# Substitutions at the interface of a minibinder and a DUF4440 protein

The target, a DUF4440 domain-containing protein from Bacteroidota: MKRIMITGILSLTTFLFATGQTKMIPSLNNQKKEKMDTTILKNTIVKKAIDALQAADRQTWFSMFTIEAELYDDGNKMDFKTFFDIGHERFTSIDKVENNGLNVYGKFHSDKWGDFKTYFRFHINDKDKIERLDVGQADY

The starting minibinder, 94 residues long: ESAEEDAERIKEVIEELAEENPEFEGFVEEYEELLEELEGAGLGELEALQQKFIRFLERMLKKAESEEDLAEIYAMIRHTRRMFKKLEKAMAAQ

Computed backbone of the complex, before any changes:
Amino acid sequence: MKRIMITGILSLTTFLFATGQTKMIPSLNNQKKEKMDTTILKNTIVKKAIDALQAADRQTWFSMFTIEAELYDDGNKMDFKTFFDIGHERFTSIDKVENNGLNVYGKFHSDKWGDFKTYFRFHINDKDKIERLDVGQADY
Amino acid sequence: ESAEEDAERIKEVIEELAEENPEFEGFVEEYEELLEELEGAGLGELEALQQKFIRFLERMLKKAESEEDLAEIYAMIRHTRRMFKKLEKAMAAQ
């Protein structure tokens, strides 16, 4: 799917080439990210992290976390550095926020996997670094 | 999107991994066998089958050698749980 999606493997690779937009995928994502409103995010660390994710800003995103930060998906520990396909996944809306700004609920889009309701629950230490992020499929 | 569409997408990702990395050879056939078990399942069997699908994907995790492959398999685990939630809701509504 990755390299062969671009050049030779059938339906998905052909779809990307048929649009002539392989390099344009970041441009489309940037347009969506620029239009989503994040003012509901009152916690400044959470807002900065989500804004970085929305902007495909890998450097800022990873800088928000401690070196030993943990990520859980529906309670299952995952590899933090590889879990998100940054630039190809993002919120399309933030629908509600709870727990003093630490629990974020919204509609989430993956270029590969489609759309689903998602929770992000941030755990921030006293140095304003995220030491744990819980994510998963939400029902609200 | 239907649970059937989720199952097809997961199969496509496994096929791509197997094309790029021989450590994943044979997992496509195993996945197809799991899908056959799912076709014959009722509501009371879904929880056990979900665990069987997750354990299958965890075996793939143990063979992953790159961060990219890890990300792909973690996404399959997430979407497998989504697929089973859809099946449960659909069967419970009958």

The target site combined aromatic residues (F83, W113, F116) with charged ones (D73, D85, E89, K112, D139). Binder helix 1 lay against the loop carrying target K112 and W113, while helix 4 ran across that loop, nearby strands and the helix bearing target T82 and F83. All structures and outcomes here were computed, and none was measured in an experiment.

Each variant was compared with the reference, meaning the best design up to that point. Residues belong to the binder unless labelled as the target's.

## Helices 1 and 4 across the site

For binding to the target, I10Y, E16F and H79I together were predicted to be harmful. In the reference, I10 and H79 both rested against target W113, H79 also met target F116, and E16 grazed target K112. The variant could not be placed reliably, so there were no new contacts to show which substitution was responsible.

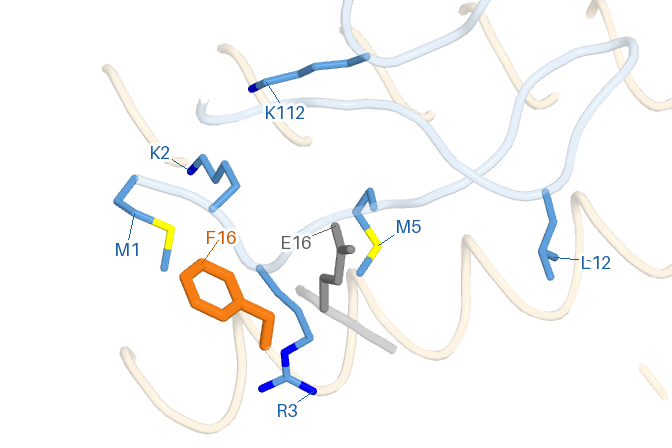
E16F near target L12 and K112, with the old side chain in gray, the new one in orange and target residues in blue. Throughout, dashed lines are the polar contacts of just the one model drawn; the description keeps to bonds found in a majority of the models.

Edited by K85R, the binder was expected to bind about as strongly as before. The lysine had only brushed target Q137, whereas arginine lay against it and formed a salt bridge with target D139. The binder also moved and R82 lost target Q137, which may have cancelled the gain.

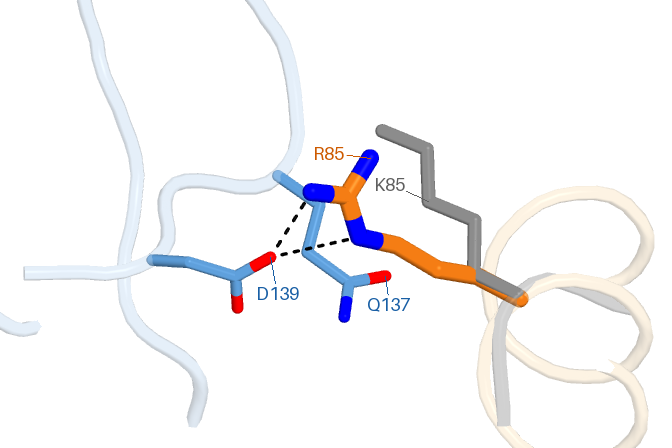
K85R with target Q137 and D139, the old binder superimposed on the new pose.

The short version for R9Q: likely no change in predicted binding. Despite a shift in pose, glutamine kept both the hydrogen bond to the backbone of target K112 and the contact with target W113. Neither interaction requires a positive charge.

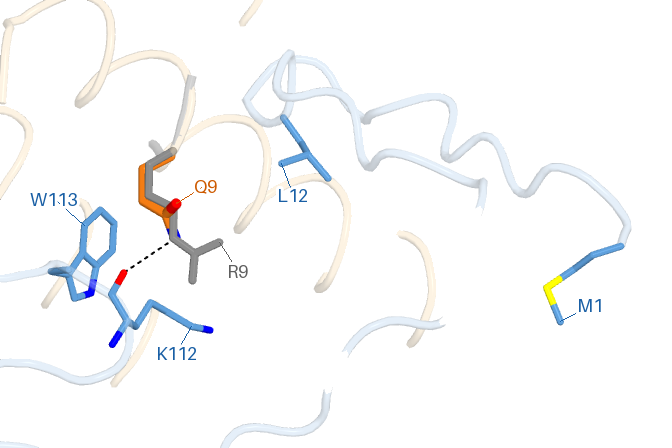
R9Q beside target K112 and W113.

Under the E68D, L70I and R82M variant, the modelled interaction was essentially unaffected. Position 68 stayed off the target, position 70 still skimmed target T82, and methionine took over arginine's packing against target F116 and Q137. As the binder moved, R78 traded its salt bridge with target E89 for one with target D73. The starting design remained the reference.

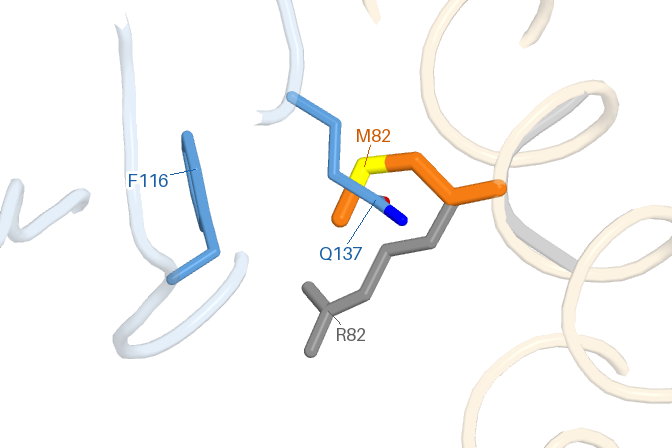
R82M with target F116 and Q137, the old binder superimposed on the new pose.

## The middle of helix 4 and its neighbours

For binding to the target, A71I was predicted to be highly beneficial, and it was carried forward. Alanine had scarcely reached target T82, while isoleucine packed against target T82 and D85, probably filling space beside the target helix. In the adjusted pose, R78 gained a hydrogen bond to the backbone of target F83, and R82 a salt bridge with target D73.

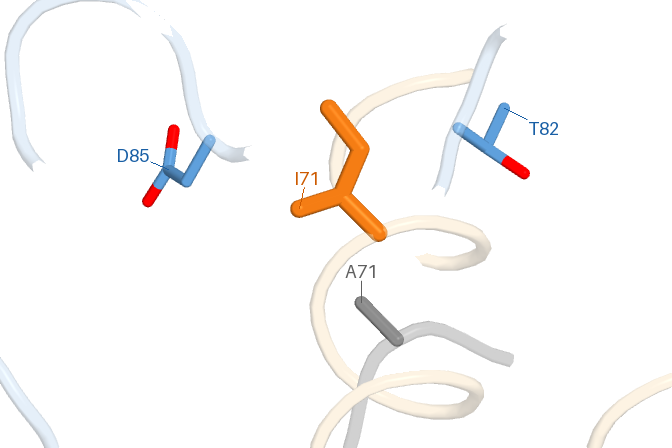
A71I beside target T82 and D85.

With R78Y, the binder was expected to bind much less strongly. Tyrosine still touched target D73 and reached target F116 and Q137, but gave up arginine's salt bridge with target E89 and hydrogen bond to target F83. The binder shifted, and R81 replaced R82 in pairing with target D73. Aromatic packing apparently made a poor exchange for arginine's polar interactions.

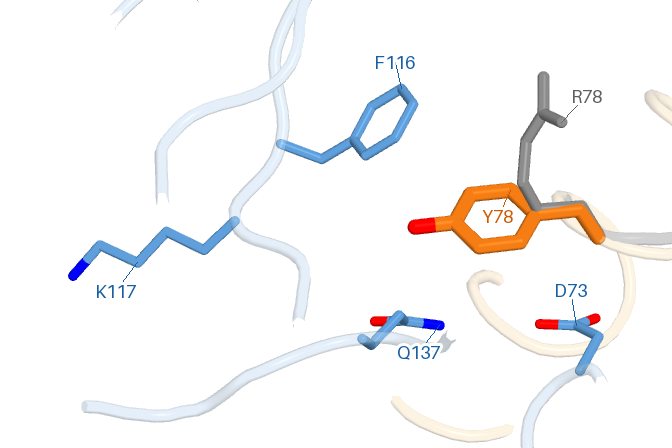
R78Y with target D73, F116 and Q137, the old binder superimposed on the new pose.

In short, A75G gave better predicted binding, and it joined A71I in the reference. Alanine had pressed on target W113, whereas glycine hardly met it, and V13 gained contact with target K112. Removing the methyl group may have eased the fit around the tryptophan, though the contacts alone did not explain the gain.

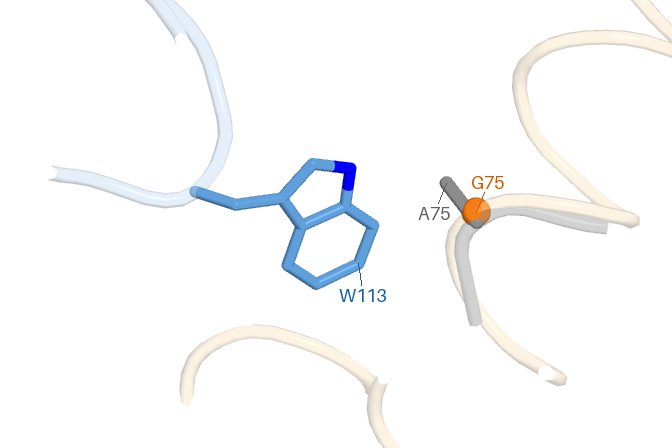
A75G beside target W113.

Under the V13T, R78M and H79F variant, the computed interaction was strongly disfavoured, and no dependable pose emerged. Previously, V13 had touched target K112 and W113, R78 had engaged target F83 and E89, and H79 had leaned on target W113. Losing the charge at 78 was a plausible cause, but it could not be separated from the other substitutions.

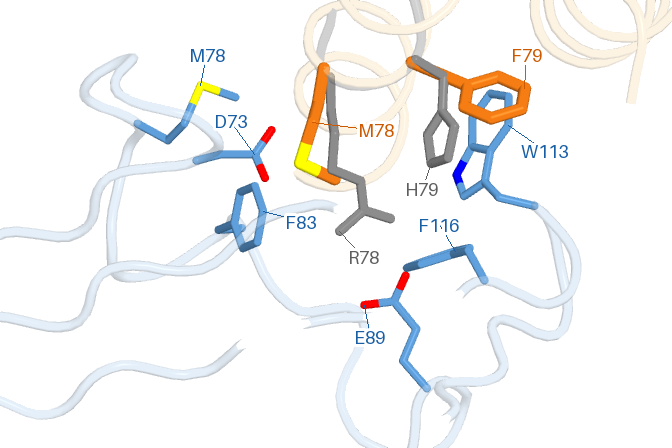
R78M and H79F with target D73, F83, E89 and W113, the variant superimposed on the earlier pose.

For binding to the target, V13T alone was predicted to be inconsequential. Threonine lost valine's contact with target W113 but stayed against target K112 and added a hydrogen bond to it. This suggested that the preceding loss involved R78M, H79F or the combination.

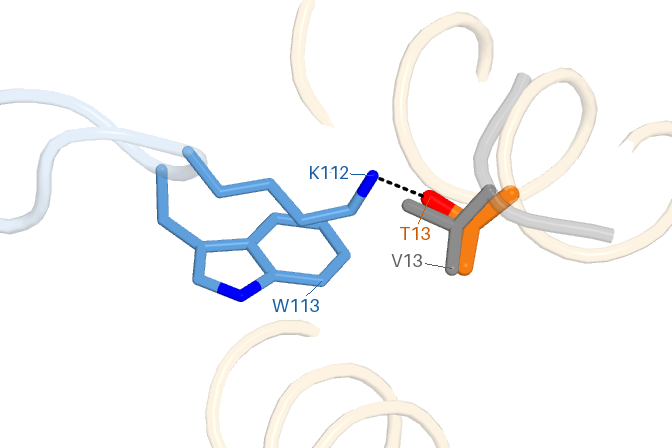
V13T beside target K112 and W113.

## Along helix 4, from position 67 to 85

Edited by L70D, R81A and R82L, the binder was expected to bind far more weakly. In the reference, L70 met target T82, R81 met target N76, and R82 touched target Q137 while pairing with target D73. The variant had no trustworthy placement. Removing two positive charges and adding a negative one may have suited this acidic surface poorly.

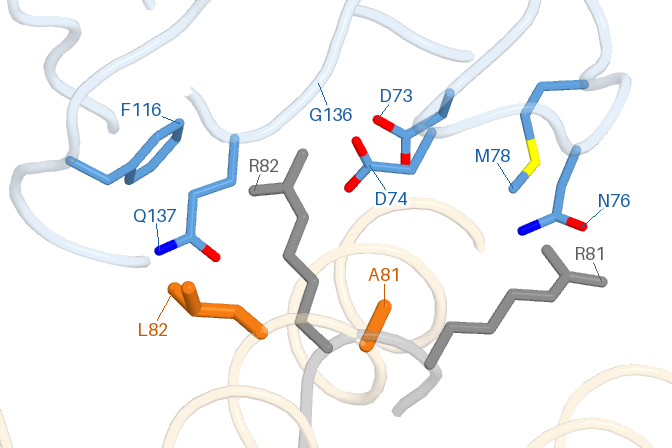
R82L and R81A near target D73, N76, F116 and Q137.

The short version for E67R, R78W and K85R: likely much worse binding, by prediction. E67 had formed a salt bridge with target R58, and arginine put a like charge there instead. In a shifted pose, W78 left target F83 and E89 for a patch including target D73, F116 and V135. New salt bridges, among them R85 with target D74, evidently did not compensate.

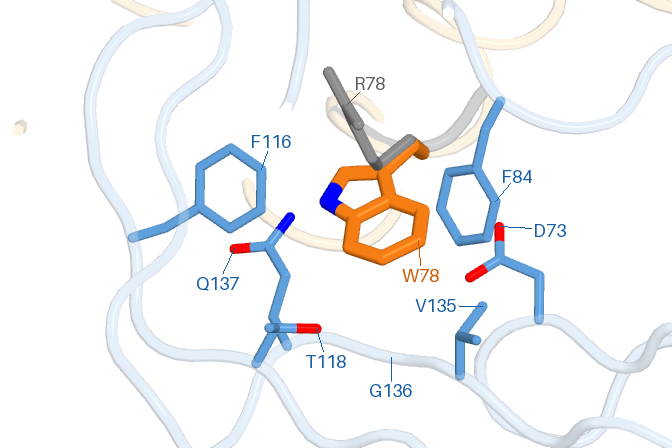
R78W with target D73, F116, V135 and Q137, the old binder superimposed on the new pose.

Under the E16P, E67F and Y74F variant, the modelled interaction was heavily disfavoured. Position 16 lost its salt bridge with target K112, and position 67 exchanged its bridge with target R58 for packing against target T82. F74 kept tyrosine's contacts with target M78, D79 and T82. The lost charge pairs, or proline's tendency to disrupt a helix, could have been responsible, but none was isolated.

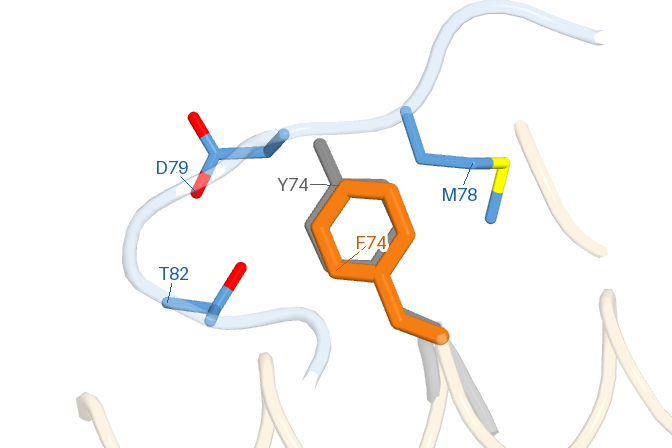
Y74F beside target M78, D79 and T82.

For binding to the target, H79N was predicted to make little difference. Asparagine stayed against target W113 as histidine had, although the binder moved and V13 lost target K112. An aromatic ring therefore seemed unnecessary at 79.

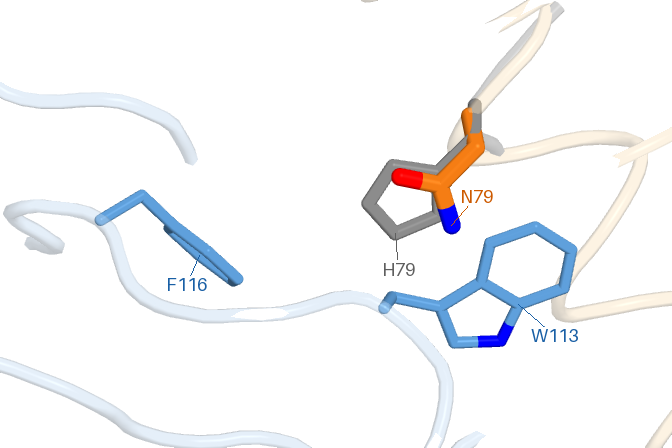
H79N beside target W113 and F116.

With K85Y, the binder was expected to bind about as well as the reference. Lysine had made only glancing contact with target D74, while tyrosine lay on target Q137 and hydrogen-bonded to target D139. As with K85R alone, extra contacts at this edge brought no clear benefit.

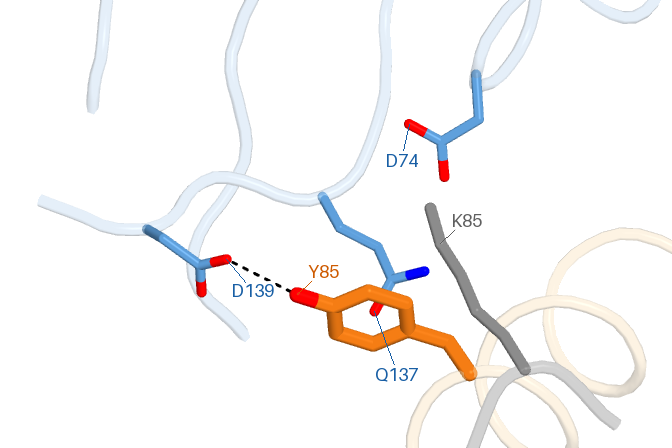
K85Y with target D74, Q137 and D139.

In short, I71Q gave much worse predicted binding. Glutamine kept the contacts with target T82 and D85 and even added a hydrogen bond to the backbone of target F84, so the contacts did not account for the loss. One possibility is that stripping water from the amide cost more than the new bond returned, a penalty that isoleucine avoids.

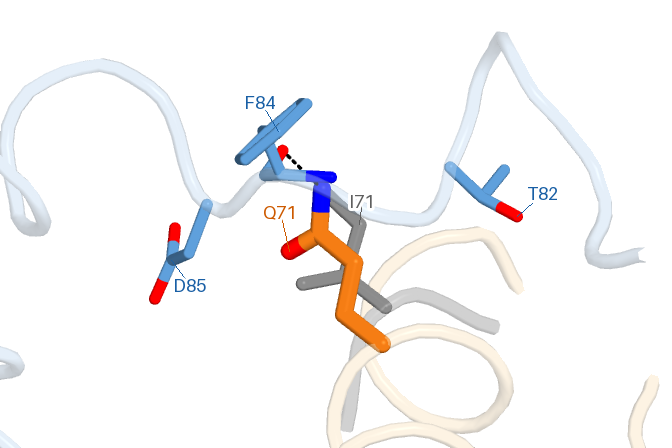
I71Q beside target T82, F84 and D85.

Under the I71W, Y74R and H79M variant, the computed interaction was strongly disfavoured. W71 left target T82 and D85 for residues including target I86, K112 and W113, and R74 abandoned target M78, D79 and T82 for target N76. M79 stayed on target W113, but I10 lost it. The bulky tryptophan may have displaced the binder, although its effect was not tested alone.

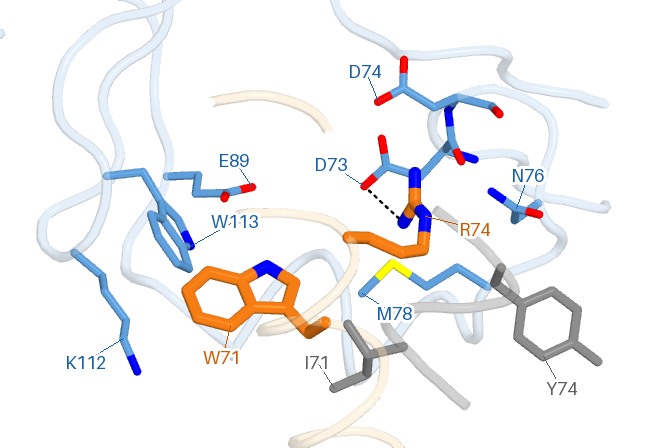
I71W and Y74R near target N76, M78, K112 and W113.

## The chain ends and the rim of the interface

For binding to the target, E1M, D6L and L70A together were predicted to be beneficial, and all were carried forward. Neither acidic residue had made a lasting contact, whereas M1 settled against target W113 and G114, and L6 grazed that tryptophan. Position 70 let go of target T82. In the shifted pose, I71 moved from target T82 to I86, R78 gained a salt bridge with target D73, and E16 and E67 lost theirs. More nonpolar cover for target W113 may have helped, but no single substitution could be credited.

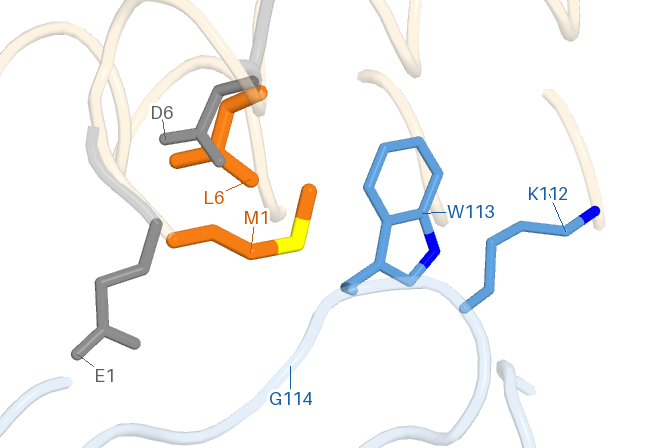
E1M and D6L with target K112, W113 and G114, the old binder superimposed on the new pose.

Edited by A90E, the binder was expected to bind with roughly unchanged strength. Neither side chain at 90 held on to the target, though the pose shifted and R78 picked up contact with target F83. The substitution was not kept.

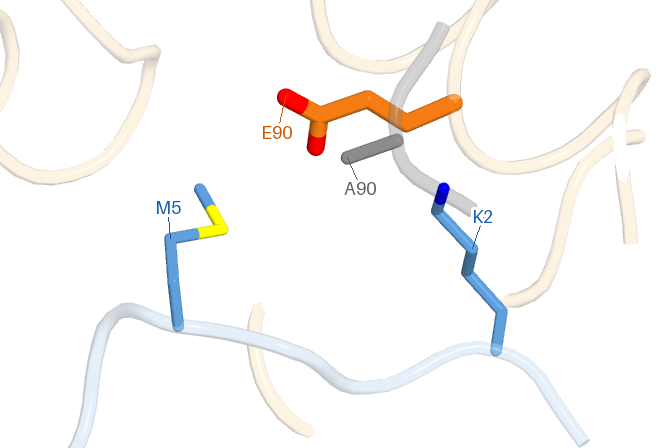
A90E with target K2 and M5.

## The interface as a whole

The best design carried E1M, D6L, L70A, A71I and A75G. Its interface was modelled with confidence, and it was predicted to bind far better than the starting design.

Its sequence: MSAEELAERIKEVIEELAEENPEFEGFVEEYEELLEELEGAGLGELEALQQKFIRFLERMLKKAESEEDAIEIYGMIRHTRRMFKKLEKAMAAQ

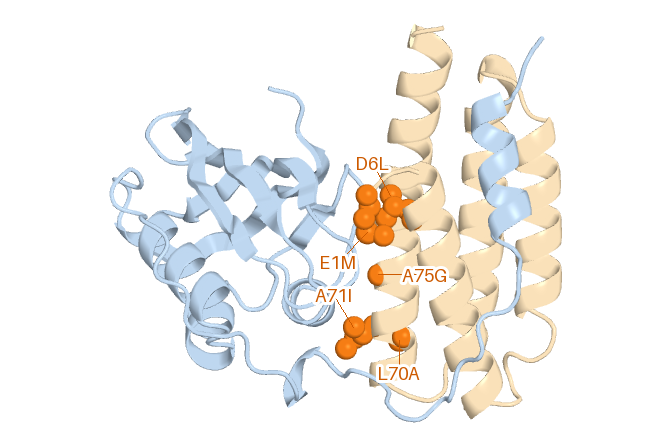
The final complex, with the target in pale blue, the binder in pale orange and side chains that differ from the start as orange spheres.

On helix 4, the predictions favoured a medium-sized nonpolar side chain at 71, with isoleucine against target D85 and I86, and arginine at 78, paired with target D73 and E89. Glutamine at 71 and tyrosine at 78 were each very costly alone, and every other replacement of I71 or R78 appeared in a much poorer combination.

Around target W113, the predictions favoured glycine at 75 within a largely nonpolar surround of M1, I10, V13 and M76, joined by R9 and H79. Glutamine at 9, threonine at 13 and asparagine at 79 were tolerated. Hydrophobic residues at 79 occurred only in poorer combinations, so their own effect remained uncertain.

Toward target Q137 and D139, position 85 accepted lysine, arginine or tyrosine, and position 82 accepted methionine in one combination. The predictions argued against making helix 4 markedly more acidic, and against trusting an added hydrogen bond or salt bridge to improve binding by itself.